The target is the ribosome-associated translation inhibitor RaiA from unclassified Candidatus Saccharibacteria.

Target sequence: MIKTIQIDGVHTKLNKDLELYVHKKIGTLDRFTSRKSRESVKADVKLKEAKGKDKSKRFTCEVIVRLPKERITVHEKASSFLEAIDLSEDKLKTRLKKYKEKHGDPKLHRRIINRLKNSR

Starting nanobody, numbered sequentially along the chain: EVQLVESGGGTVQPGGSLRLSCEVSGTISSSYIMGWDRQAPGKQRELVATILSSGSTSYADSVKGRFAISRDKDKNTVYLEMNNLKPEDTAVYYCDVPQFVGSSGPYESSWGQGTQVTVSS

All structures and binding changes described here are computational predictions, not experimental observations.

## Step 1: S56A

Ser56, in the binder's CDR2, only grazes the target's Leu82. With alanine there, predicted binding is improved, and S56A joins the reference, the best design so far. The contact remains marginal and explains little, though a methyl group may suit a leucine neighbor better than a hydroxyl does.

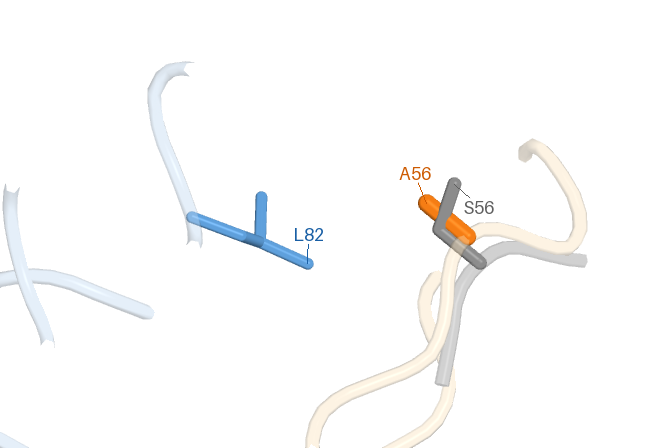
S56A beside target Leu82, with the old side chain in gray, the new one in orange and target residues in blue. Each close-up shows one of several predicted models, with close polar atoms joined by dashes; the description keeps to bonds found in a majority of the models.

## Step 2: S103T

Ser103, in CDR3, forms a backbone hydrogen bond with the target's Lys16. The swap to threonine is predicted to destabilize the complex and is dropped. Thr103 makes no lasting contact with the target, perhaps because its branched side chain shifts the loop.

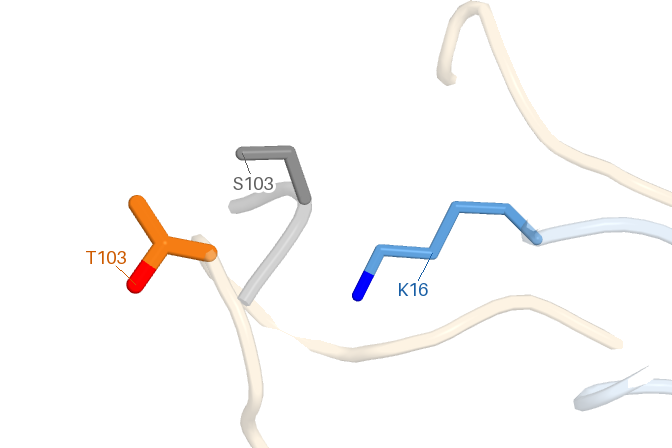
S103T with target Lys16.

## Step 3: T50R

The binder's Thr50, in CDR2, rests against the target's Tyr21. With arginine, predicted binding is much weaker, so threonine stays. The variant cannot be placed reliably on the target. A long, positive side chain probably crowds Tyr21 and may repel the nearby target Lys24.

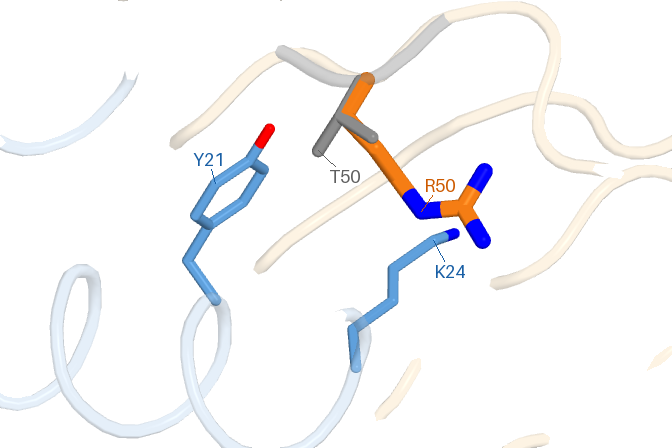
T50R, overlaid on the reference pose, with target Tyr21 and Lys24.

## Step 4: P98W

Pro98, in CDR3, lies just within reach of the target's Leu20 and Lys24. Tryptophan increases predicted affinity, and P98W is carried forward.

Trp98 lies against target Met1, His23 and Lys24, so its broad ring likely covers surface that proline left open. Elsewhere, binder Ile33 reaches Lys24, Leu52 meets Tyr21, and Ser54 gains a backbone hydrogen bond with Asp17. The salt bridge from framework Asp37 to Lys24 is lost, apparently an affordable price.

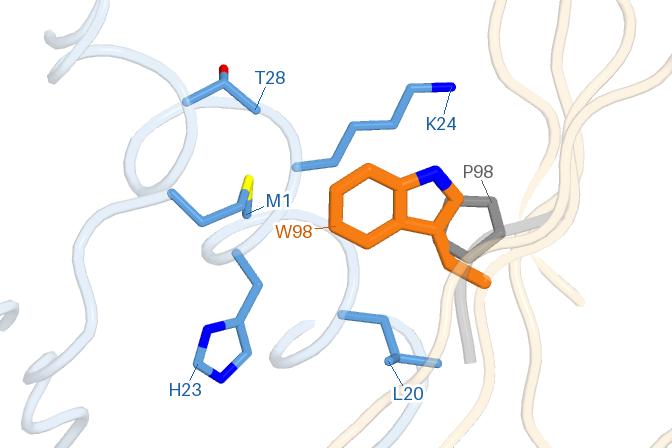
P98W with target Met1, Leu20, His23, Lys24 and Thr28.

## Step 5: L52D

Leu52, in CDR2, sits against the target's Asp17, Tyr21 and Leu82. The aspartate variant is far inferior by the score and is discarded. Its binding geometry is uncertain, but the swap would replace nonpolar contact with a negative charge next to Asp17, a plausible source of repulsion.

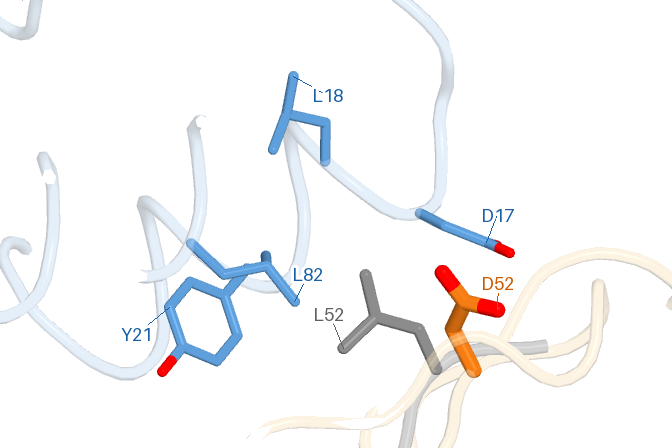
L52D with target Asp17, Leu18, Tyr21 and Leu82.

## Step 6: I33V

In the reference, Ile33 of CDR1 contacts the target's Asp17, Leu20 and Lys24. Shortening it to valine is predicted to stabilize the complex, and the reference becomes S56A/P98W/I33V.

Val33 settles against target Leu20 and Tyr21, while binder Trp98 extends to Thr28. Binder Asp61 no longer sits close to the like-charged target Asp90, although Ser58 loses its packing with Tyr21 and Tyr107 its contact with Leu20. The smaller side chain may let the whole binder seat more comfortably.

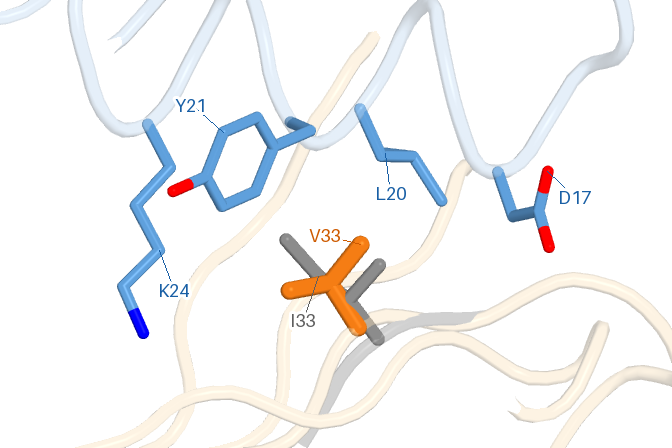
I33V with target Asp17, Leu20, Tyr21 and Lys24.

## Step 7: F100T

Phe100, in CDR3, spans Lys16, Glu19, Leu20 and His23 along a target helix. Predicted affinity decreases with threonine, and the reference is unchanged. Thr100 keeps only the Lys16 contact, suggesting that a large ring is needed to reach across neighboring helical turns.

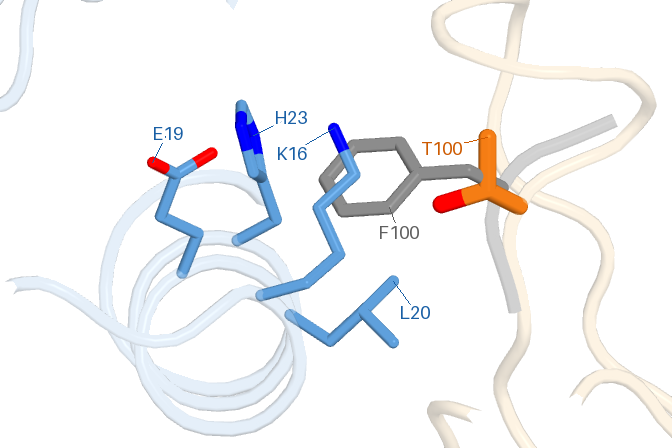
F100T with target Lys16, Glu19, Leu20 and His23.

## Step 8: W98Y

The binder's Trp98 now covers target Met1, His23, Lys24 and Thr28. With tyrosine, predicted binding is reduced, so tryptophan is retained. Tyr98 contacts only Lys24. Being aromatic is evidently not enough, and the breadth of tryptophan's fused rings probably matters.

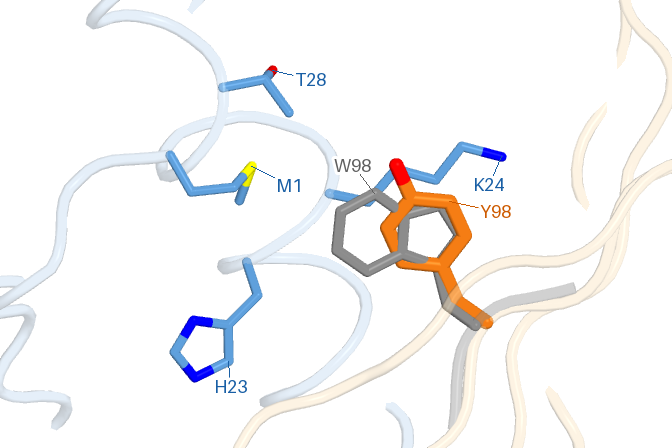
W98Y with target Met1, His23, Lys24 and Thr28.

## Step 9: W98R

The same Trp98, lying across target Met1, His23, Lys24 and Thr28, becomes arginine. This swap is predicted to destabilize the complex severely and is not kept. No dependable binding arrangement emerges. Arginine is large, but it lacks the broad ring and would bring positive charge close to Lys24.

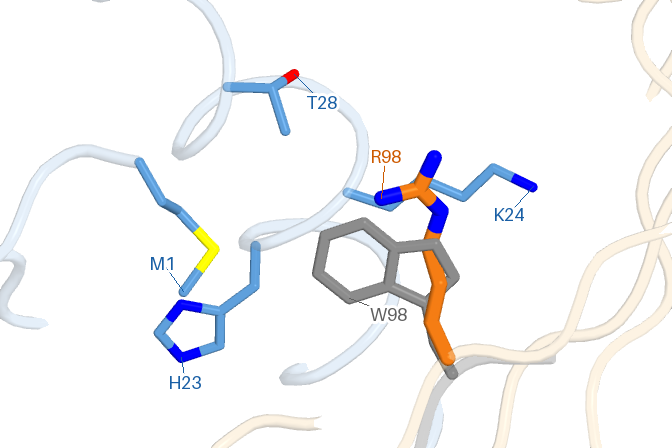
W98R, overlaid on the reference pose, with target Met1, His23, Lys24 and Thr28.

## Step 10: S53Q

Ser53, in CDR2, hydrogen-bonds to the target's Asp17 through both backbone and side chain. Glutamine makes predicted binding much weaker, and serine stays.

Gln53 keeps the backbone bond, but its side chain merely leans on Asp17. Binder Ser54 also loses a hydrogen bond to Asp17, and Val33 loses Tyr21, while Thr50 gains a bond to Lys24. Glutamine is probably too long to reproduce serine's close-range geometry.

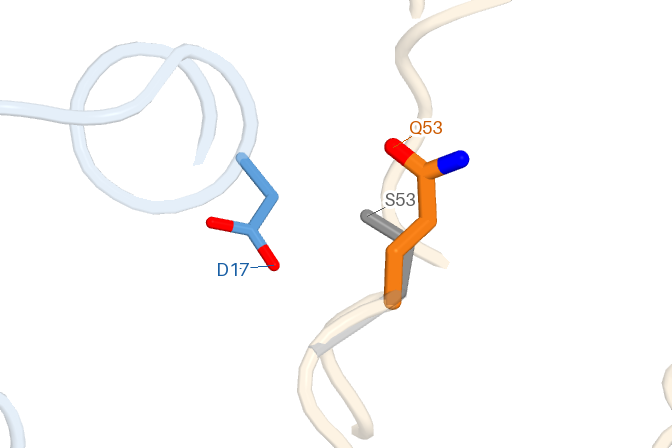
S53Q with target Asp17.

## Step 11: S31E

Ser31, in CDR1, touches the target's Lys16. With glutamate, predicted binding is essentially unchanged, and the swap is not adopted. Glu31 keeps that contact and hydrogen-bonds to the backbone of target Asp17, but it also approaches that residue's negative charge. The two effects may cancel.

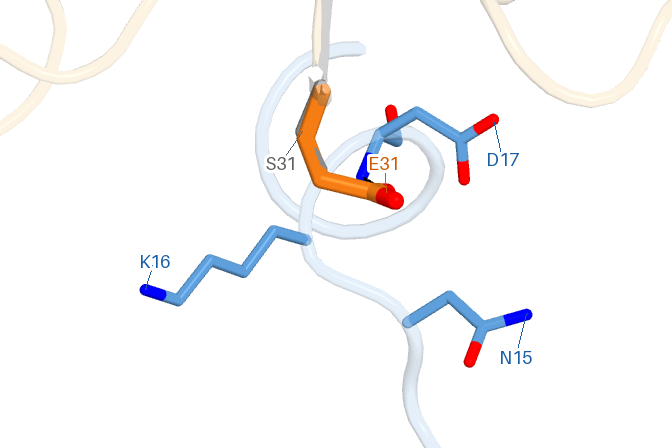
S31E with target Asn15, Lys16 and Asp17.

## Step 12: W98T

Threonine replaces the binder's Trp98, the partner of target Met1, His23, Lys24 and Thr28. The variant is inferior by the score and is set aside. Thr98 only brushes Leu20 and Lys24, much as proline did. Binder Tyr107 regains Leu20, but that apparently cannot make up for the missing ring.

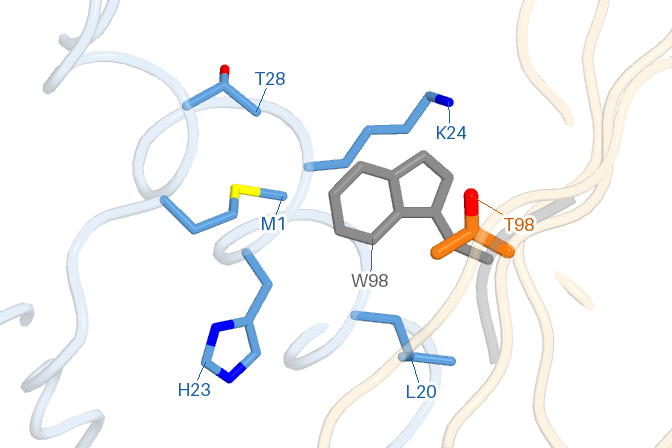
W98T with target Met1, Leu20, His23, Lys24 and Thr28.

## Step 13: S54T

Ser54, in CDR2, makes backbone and side-chain hydrogen bonds with the target's Asp17. Predicted affinity decreases with threonine, so the reference stands.

Thr54 preserves these bonds and adds packing against Asp17, so the local contacts do not explain the result. Farther away, binder Trp98 loses Thr28 as Tyr107 gains Leu20, which may reflect a less favorable seating.

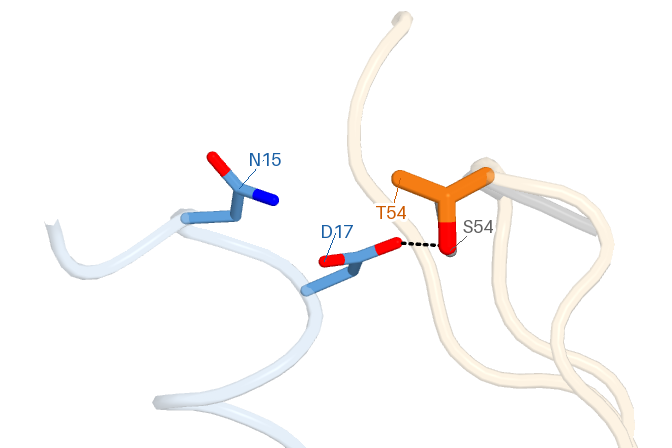
S54T with target Asn15 and Asp17.

## Step 14: L52K

The binder's Leu52, lodged among target Asp17, Tyr21 and Leu82, now becomes lysine. Predicted binding is sharply reduced, and leucine remains. The model cannot settle on a trustworthy complex, even though lysine could in principle pair with Asp17. Since either charge fares badly, the likely requirement is nonpolar contact with Tyr21 and Leu82.

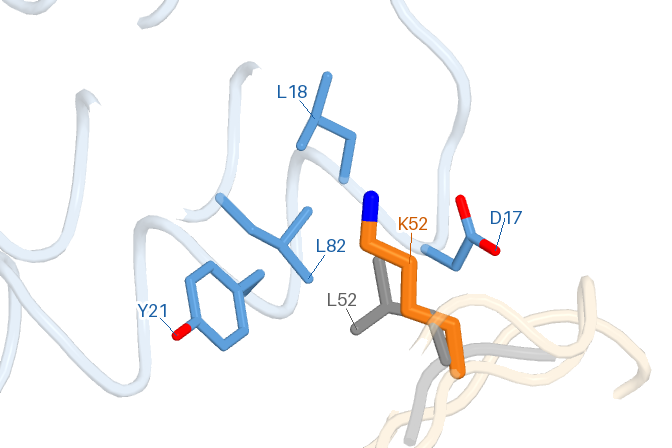
L52K, overlaid on the reference pose, with target Asp17, Leu18, Tyr21 and Leu82.

## Step 15: Y32R

Tyr32, in CDR1, makes only glancing contact with the target's Asp17 and Leu20. Arginine gives weaker predicted binding and is not carried forward.

Arg32 is just as peripheral and forms no salt bridge. Binder Thr50 gains contact with Lys24 and Ser58 with Tyr21, but Val33 loses Tyr21, Ala56 loses Leu82, and Ser54 loses a hydrogen bond to Asp17. Tyrosine may help indirectly by positioning the neighboring loops.

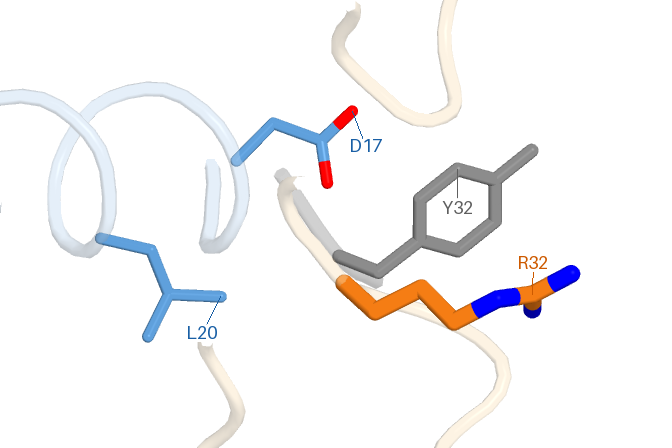
Y32R with target Asp17 and Leu20.

## Step 16: S53D

The binder's Ser53, hydrogen-bonded to target Asp17, is swapped for aspartate. The result is far inferior by the score, and serine is kept.

As with glutamine, the backbone bond survives while the side-chain bond is lost. Binder Val33 loses Tyr21 and Leu47 loses Lys25, though Trp98 gains Leu20. Both replacements point to the importance of serine's small hydroxyl donor, and aspartate may add charge repulsion.

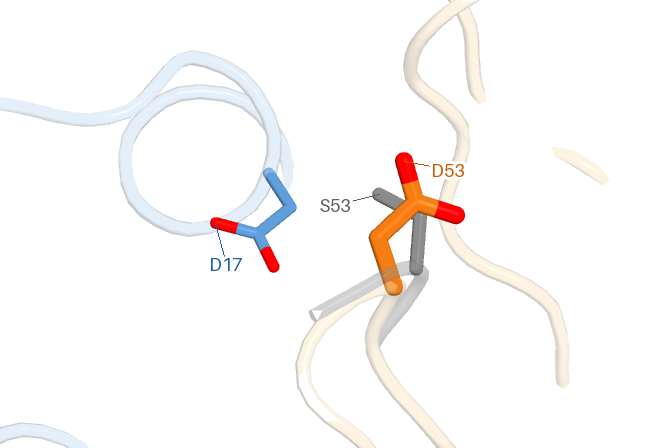
S53D with target Asp17.

## Step 17: D96T

Asp96, in CDR3, forms a salt bridge with the target's Lys24. Predicted affinity decreases steeply with threonine, so aspartate stays. Thr96 hardly reaches Lys24, and binder Trp98 loses Thr28. With the Asp37 bridge already gone, this swap probably leaves the lysine enclosed without a countercharge.

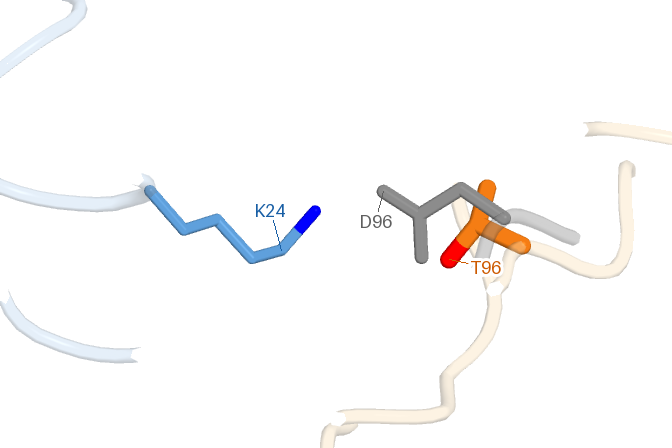
D96T with target Lys24.

## The resulting design

The best design overall is S56A/P98W/I33V. Its predicted binding is much stronger than that of the starting nanobody, and its interface is modelled with confidence.

Final sequence: EVQLVESGGGTVQPGGSLRLSCEVSGTISSSYVMGWDRQAPGKQRELVATILSSGATSYADSVKGRFAISRDKDKNTVYLEMNNLKPEDTAVYYCDVWQFVGSSGPYESSWGQGTQVTVSS

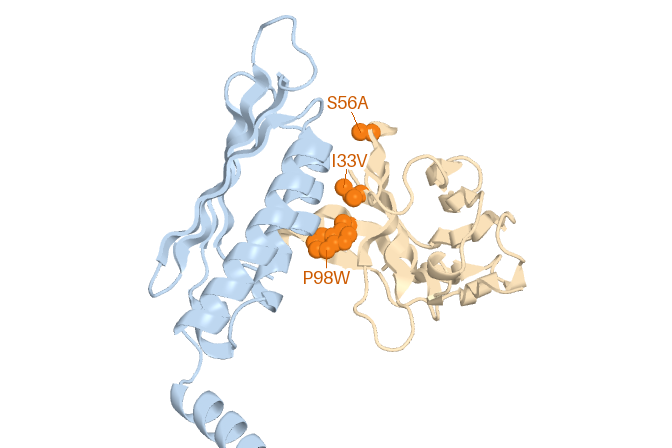
The whole final complex, with the target in pale blue, the binder in pale orange and side chains that differ from the start as orange spheres.

## What this target wants

The predictions favor a binder that covers the helical face running from target Lys16 to Thr28, together with nearby Met1 and Leu82. Broad rings suit CDR3, with Trp98 over Met1, His23, Lys24 and Thr28, and Phe100 over Lys16, Glu19, Leu20 and His23. Around target Leu20, Tyr21 and Leu82, they favor small to medium uncharged side chains: binder Val33, Thr50, Leu52 and Ala56.

Two charged target residues appear to need specific partners. Asp17 is best served by the small hydroxyls of binder Ser53 and Ser54, and Lys24 by the negative charge of Asp96. Binder Ser58 also hydrogen-bonds to Tyr21 and Asp86, though it was never varied.

In the binder, the predictions argue against arginine at 32, 50 or 98, either charge at 52, smaller side chains at 98 or 100, and loss of the acid at 96. They also disfavor enlarging Ser53, or adding even a methyl group to Ser54 or Ser103. Position 31 tolerates glutamate, but with no predicted gain.